Side chain changes in a minibinder against an Actinomycetes carrier domain

The surface this binder covers is mostly one helix of the target, with serine and threonine near its start and exposed leucine and methionine further along. Around it lie acidic side chains, hydrophobic loop residues and the end of a neighboring helix. The target is a carrier domain-containing protein from Actinomycetes, and the binder is a helical miniprotein of 92 residues.

Target sequence: MNRTDLIKAISVALAEVMQREYPDLAEDTRLFEDLHLDSTSILTLLMALEDAVGIEVDPENLVMDSFRTVGTLADYLEANREVTV

Starting binder: SNWERRLRRLYRRIFEAFREVVEALSEEDPSVSFSLRRFTIFLRYILLGEVLNPEEARLVDPRVVRIMRERYGDEIEELRELFERFERALFQ

Modelled complex:
Amino acid sequence: MNRTDLIKAISVALAEVMQREYPDLAEDTRLFEDLHLDSTSILTLLMALEDAVGIEVDPENLVMDSFRTVGTLADYLEANREVTV
Amino acid sequence: SNWERRLRRLYRRIFEAFREVVEALSEEDPSVSFSLRRFTIFLRYILLGEVLNPEEARLVDPRVVRIMRERYGDEIEELRELFERFERALFQ
């Protein structure tokens, strides 16, 4: 799954969680400040993305910096997907 | 660390419980339906104690709230404690 596909997956999951469309997310878009997500939306979003991308559910600590921007979230998904066999 | 792992596991357990409760009610009442947004709003209500606006309030079925509290009250309380820690980590 390439980076464009990860950004699309983030857009789709956001649409499901927030019930609005995010057609042109930039990687520097800030999740809290620009998209106005709250803490429950962030965890629900992460759970939806882990299921969609096939990240291993069990072990990994939350990395709080991963939730700054669309780009940092995509970085988190890339790193965790590479570990999952 | 341990609390982060526990938060994720408990969050998913509550999510699965919520979906099962909603699915059971939807068999008797088709107006009850599951969505990620409904789950998120349910959590804002039960964990954060938010006062929901009228549109959001219609997405939180009082029967779901009652059943979740009756069956999973201890888990919800533990999730609340972990979630407070999560918010501190996010917003420091």

All structures here are computed, so every effect on binding is a prediction rather than a measurement.

At the start, binder helix 1 lies against target Leu43 and Met47 and pairs its arginines with nearby acids. Helix 2 reaches from target Glu16 to Asp38, while helix 4 covers target Phe32, Ser39, Met64 and Phe67. Each variant is made from the best design so far, the incumbent, and changes always refer to the binder.

1. Arg8Pro, Glu50Arg, Phe83Tyr and Phe91His. Judged against the incumbent, this variant's predicted hold on the target is far looser. Binder Arg8 has a salt bridge to target Glu50 and a hydrogen bond to the target's Val57 backbone. Proline only rests against target Val57 and Leu62, and may strain helix 1. His91 loses target Phe32, and Arg50 merely grazes target Asp38. New hydrogen bonds from Tyr83 to target Ser39 and Thr40 apparently do not compensate.

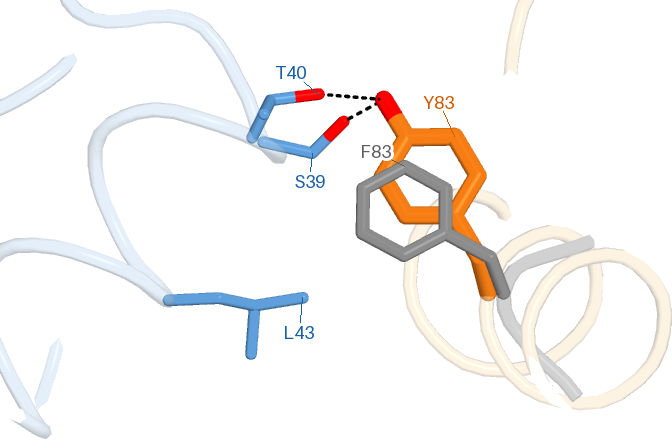
Phe83Tyr beside target Ser39, Thr40 and Leu43, with the old side chain gray, the new one orange and target residues blue. In every panel, a dashed line is a polar contact in that particular model; a bond that most other predictions lack is treated as absent in the text.

2. In silico, Phe91Val should lower affinity sharply. Near the end of binder helix 4, phenylalanine leans on target Phe32, whereas the shorter valine finds no lasting partner. Since the change comes alone, it suggests that this aromatic contact matters, at least with the rest of the sequence unchanged.

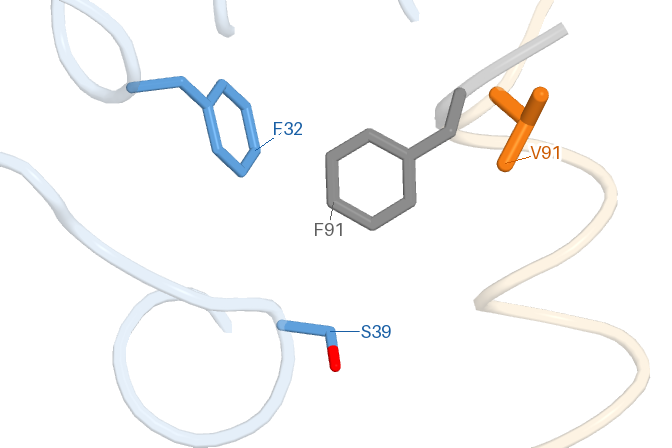
Phe91Val with target Phe32 and Ser39.

3. With Trp3Tyr, Phe15Met, Phe83Tyr and Phe86Glu, the variant is predicted to bind far less strongly than the incumbent. No reliable bound arrangement emerges, so only the old contacts can guide us. Binder Phe15 touches target Met47, and Phe86 covers target Leu43 and Met64. A carboxylate on that greasy patch is a plausible problem, though it is not tested alone.

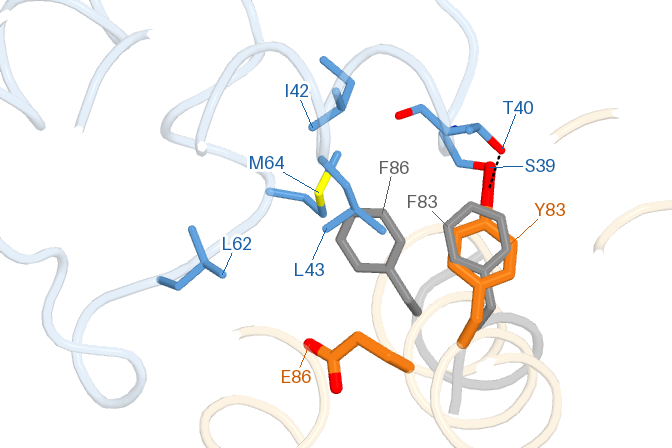
Phe83Tyr and Phe86Glu among target Ser39, Thr40, Leu43 and Met64.

4. Next come Arg8Pro, Tyr11Met, Phe39Tyr and Leu48Glu. This binder is expected to bind more weakly than the incumbent. Proline again removes the salt bridge to target Glu50. Binder Tyr11 spans target Leu43, Thr44 and Met47 and hydrogen bonds to target Thr40 and Thr44, but methionine keeps only the Leu43 contact. Binder positions 39 and 48 stay marginal, so the losses on helix 1 seem the likelier cause.

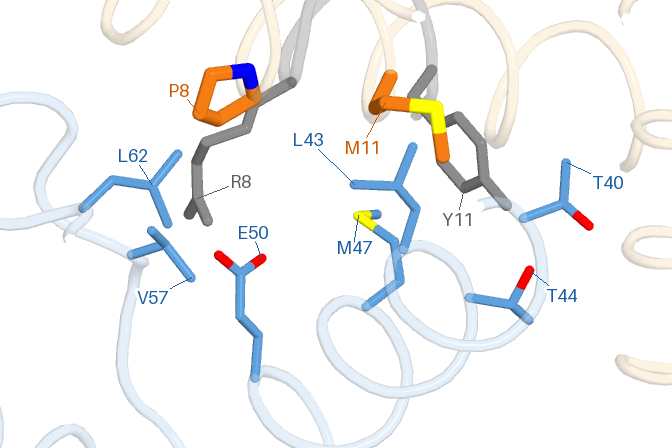
Tyr11Met and Arg8Pro with target Leu43, Thr44, Met47, Glu50 and Leu62.

5. Arg9Glu, Ser35Thr and Phe91His together appear detrimental to modeled binding. Reversing the charge at binder position 9 removes a salt bridge to target Asp58, and histidine again fails to hold target Phe32. Either loss could contribute. Thr35 gives up only a faint touch on target Gln19.

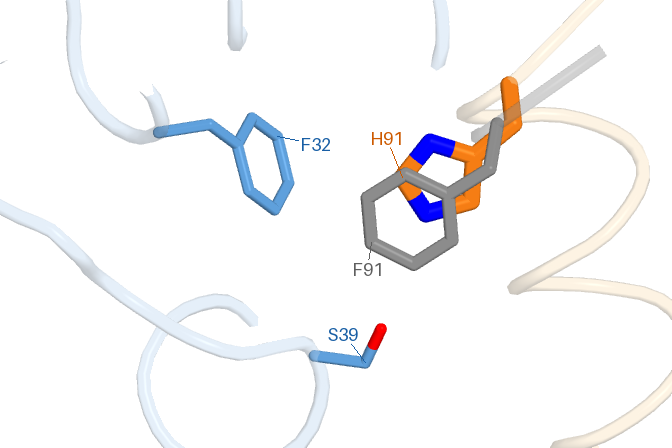
Phe91His beside target Phe32 and Ser39.

6. Ser1Arg, Leu7Tyr, Arg8Lys and Glu87Asp. Compared with the incumbent's, the computed grip is looser. Much is conserved: Tyr7 still meets target Leu43, Lys8 bridges to target Glu50, and Asp87 hydrogen bonds to target Ser39. However, Arg1 loses a backbone hydrogen bond to target Asn61. Elsewhere, binder Arg44 loses its salt bridge to target Asp38, and binder Phe83 and Phe86 come off target Leu43 and Met64, respectively. The binder may be seated a little differently.

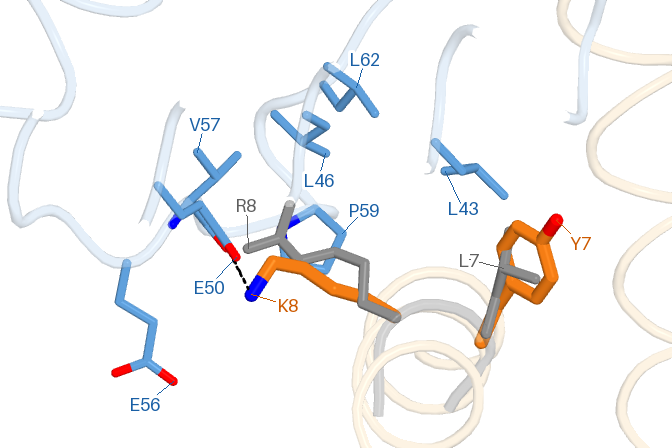
Arg8Lys and Leu7Tyr near target Leu43, Glu50, Val57 and Pro59.

7. By computation, Leu7Tyr, Arg12Trp, Phe83His and Leu90Val should greatly lower affinity. The variant cannot be placed on the target with confidence. In the incumbent, Arg12 pairs with target Glu50 and Asp51, and Leu90 nestles among target Phe32, Ser39, Met64 and Phe67. Tryptophan cannot make those salt bridges, and valine probably fills that hydrophobic corner less well.

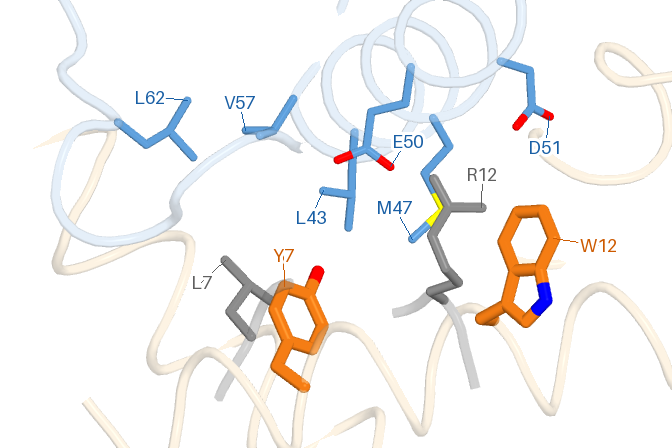
Arg12Trp and Leu7Tyr with target Leu43, Met47, Glu50 and Asp51.

8. For Tyr11Phe, Phe83Ser, Phe86Glu and Glu87Ile, the prediction is much weaker binding than the incumbent's. The new contacts are too uncertain to read. Binder Phe83 and Phe86 both cover target Leu43 in the incumbent, while Glu87 hydrogen bonds to target Ser39. These changes invert that pattern, putting polar groups where rings sit and a hydrocarbon where the hydrogen bond forms, which likely mismatches helix 4 with the surface.

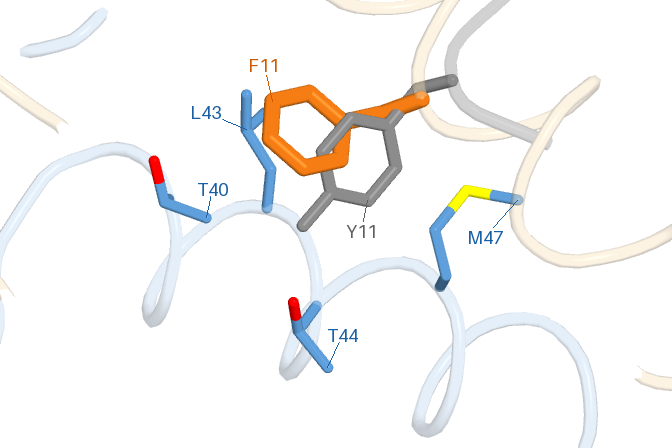
Tyr11Phe against target Thr40, Leu43, Thr44 and Met47.

9. Now take Glu4Phe, Tyr11Phe, Pro54Ala and Phe91Arg. This binder is predicted to bind about as strongly as the incumbent, which stays. Phe11 loses the tyrosine's hydrogen bonds but still covers target Leu43, Thr44 and Met47. Arg91 lets go of target Phe32, while Phe4 gains contact with target Leu43 and Leu62, perhaps offsetting that loss. Binder position 54 has no stable contact either way.

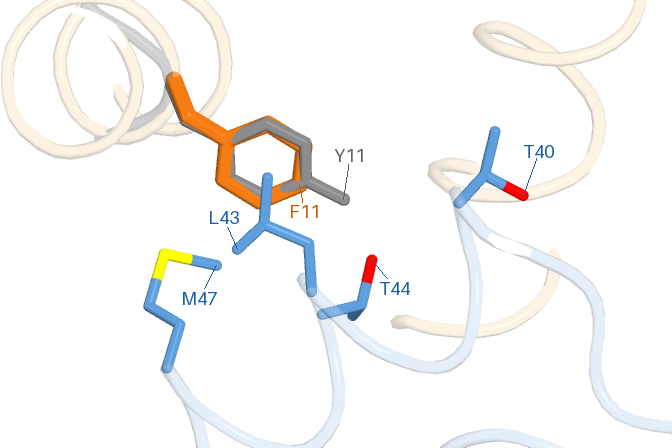
Tyr11Phe and the target helix at Thr40, Leu43, Thr44 and Met47.

10. Arg5Phe, Arg12Ile, Phe86Arg and Phe91Tyr appear strongly detrimental to predicted binding. With no trustworthy model of the complex, the explanation is tentative. Isoleucine cannot replace binder Arg12's salt bridges to target Glu50 and Asp51, and Arg86 brings a charge to where phenylalanine covers target Leu43 and Met64.

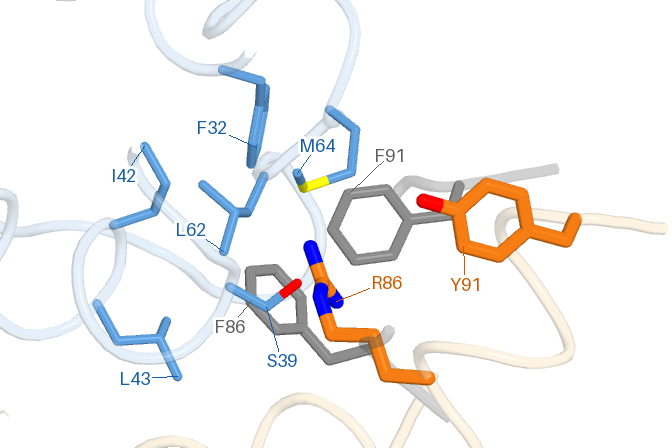
Phe86Arg and Phe91Tyr with target Phe32, Leu43, Leu62 and Met64.

11. Arg12Val, Glu87Tyr and Leu90Phe. Set against the incumbent, the modeled hold is far looser, and the bound geometry is unresolved. Valine removes the charge facing target Glu50 and Asp51. The two larger rings on binder helix 4 might also crowd target Ser39, which both Glu87 and Leu90 touch in the incumbent.

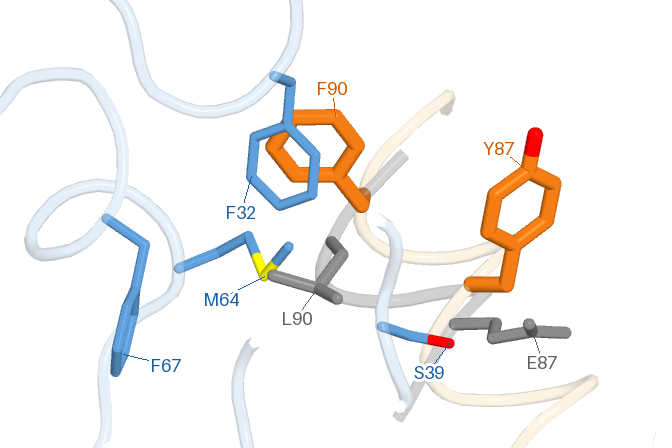
Leu90Phe and Glu87Tyr among target Phe32, Ser39, Met64 and Phe67.

12. In silico, Tyr11Phe, Arg37Tyr, Leu48Gln and Phe83Tyr should raise affinity greatly, and all four pass into the new incumbent. Binder Arg37 touches only target Gln19. Tyrosine there lies along target Val17, Met18 and Gln19, and its backbone hydrogen bonds to that of target Glu16. Tyr83 adds a hydrogen bond to target Ser39, Phe11 keeps its nonpolar contacts, and Gln48 remains peripheral. The broader contact at binder position 37 is an attractive explanation, but no variant isolates it.

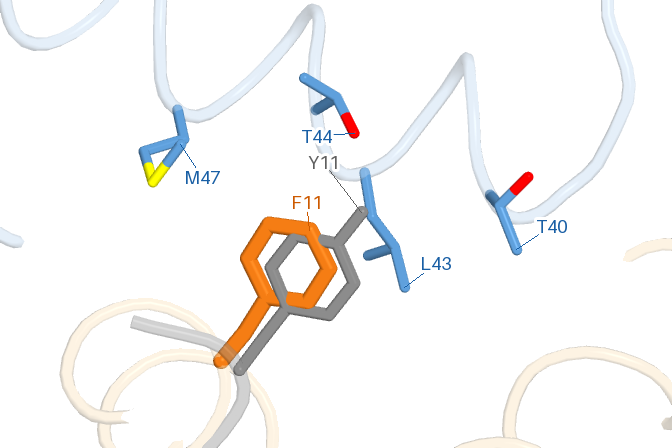
Tyr11Phe facing target Thr40, Leu43, Thr44 and Met47.

13. With Arg5Glu, Leu36Arg and Phe39Leu, the variant is expected to bind about as strongly as the incumbent, and is not kept. Arg36 retains the leucine's contacts with target Glu16 and Val17 and adds salt bridges to target Glu16 and Asp51. Such pairs may only repay the cost of taking charges out of water. Glu5 still touches target Pro59, and Leu39 just brushes target Thr44.

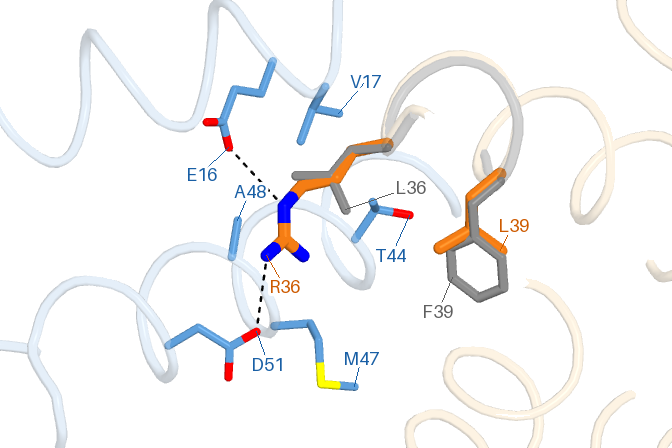
Leu36Arg and Phe39Leu near target Glu16, Val17, Thr44 and Asp51.

14. Consider Tyr83Phe alone. This binder is predicted to bind more strongly than the incumbent and replaces it. The restored phenylalanine still covers target Ser39, Thr40 and Leu43. The hydroxyl's bond to target Ser39 is gone, and binder Gln48 now bonds to that serine. The ring therefore seems sufficient here, and variant 12 probably improves despite its Tyr83.

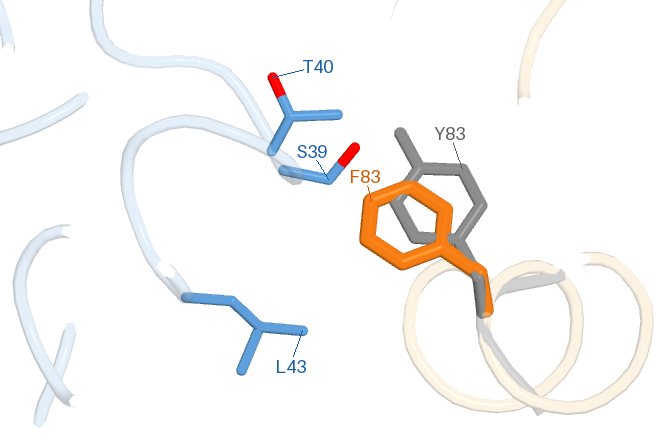
Tyr83Phe with target Ser39, Thr40 and Leu43.

15. Glu4Phe, Thr40Val, Gln48Leu and Asp74Glu appear roughly inconsequential for computed binding, so none is carried forward. Binder position 4 trades target Leu62 for Met47, Val57 and Pro59. Val40 keeps the threonine's contacts with target Ser41 and Thr44, while Leu48 exchanges the hydrogen bond to target Ser39 for contact with target Thr40. Binder Glu74 has no steady partner on the target. Gains and losses may simply cancel.

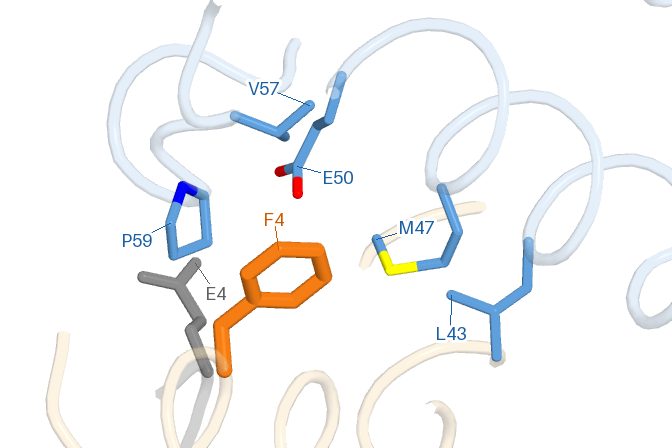
Glu4Phe near target Met47, Val57 and Pro59, with the old binder overlaid on the new pose.

16. Leu52Arg. Judged against the incumbent, the predicted hold is neither clearly firmer nor looser, and the incumbent stays. In this binder loop, leucine makes no stable contact, whereas arginine forms a salt bridge with target Asp38. Meanwhile binder Arg8 comes away from target Leu46 and Leu62. As in variant 13, an added salt bridge need not bring a net gain.

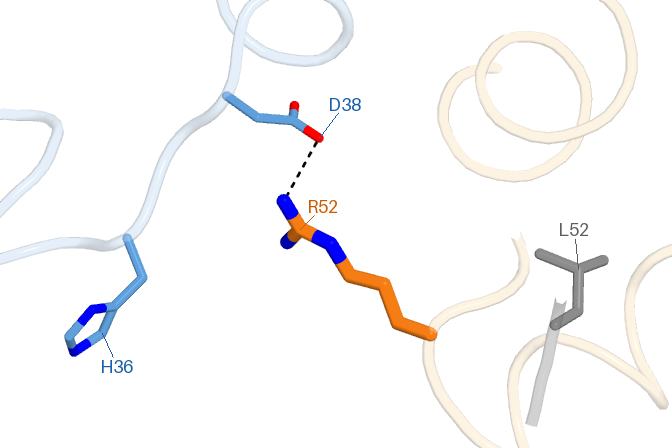
Leu52Arg beside target His36 and Asp38, with the old binder overlaid on the new pose.

17. By computation, Phe11Tyr, Arg12Lys and Leu52Arg should raise affinity, and all three are kept. Tyr11 covers target Leu43, Thr44 and Met47 as phenylalanine does, without regaining its original hydrogen bonds. Arg52 this time hydrogen bonds to the backbone of target His36. Lys12 gives up both the contact with target Met47 and the salt bridge to target Asp51. These contacts do not readily explain the gain.

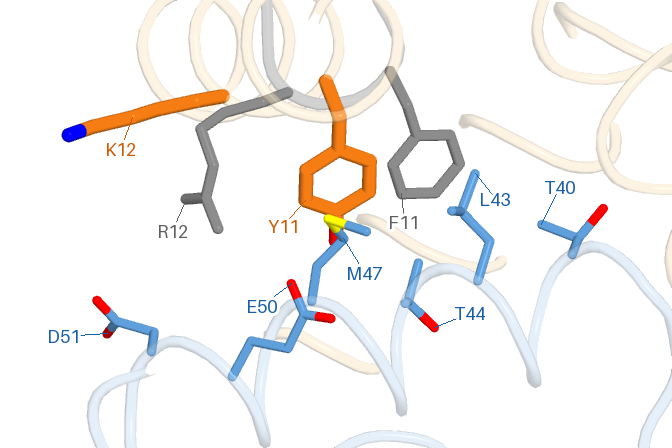
Phe11Tyr and Arg12Lys with target Leu43, Thr44, Met47 and Asp51.

The best design overall is variant 17, which differs from the start by Arg12Lys, Arg37Tyr, Leu48Gln and Leu52Arg. It is predicted to bind far better than the starting binder, and its interface is modeled with confidence.

Final binder: SNWERRLRRLYKRIFEAFREVVEALSEEDPSVSFSLYRFTIFLRYILQGEVRNPEEARLVDPRVVRIMRERYGDEIEELRELFERFERALFQ

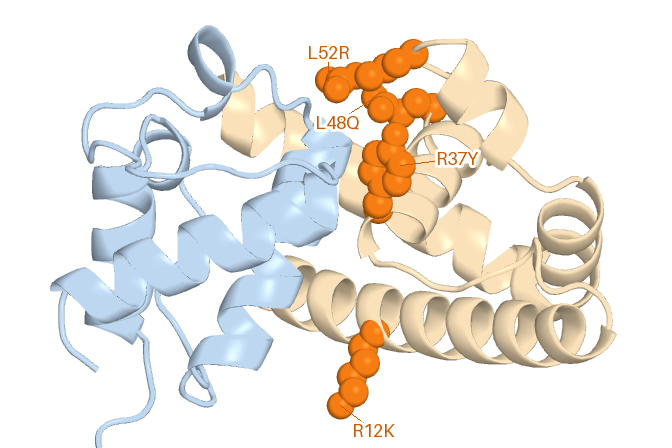
The whole final complex, with the target pale blue, the binder pale orange and side chains that differ from the start as orange spheres.

So what does this target want? On binder helix 4, the predictions favor phenylalanines at 83 and 86 over target Leu43, Leu90 against target Ile42 and Phe67, and Phe91 on target Phe32, with Glu87 hydrogen bonding to target Ser39. Of these, only binder positions 83 and 91 are tested singly. On helix 1, they favor an aromatic ring at 11 across target Leu43, Thr44 and Met47, and Arg8 paired with target Glu50. The better designs also lay Tyr37 along target Val17 to Gln19, and the best has polar Gln48 and Arg52 at the rim, although their individual worth is unresolved.

The predictions argue against valine at binder position 91 and a hydroxyl on the ring at 83. On the weaker evidence of combined changes, they also disfavor proline at 8, a hydrophobic residue at 12, a charge at 86 and resizing Leu90. Overall, they favor keeping the target's hydrophobic patch well covered over simply adding hydrogen bonds and salt bridges.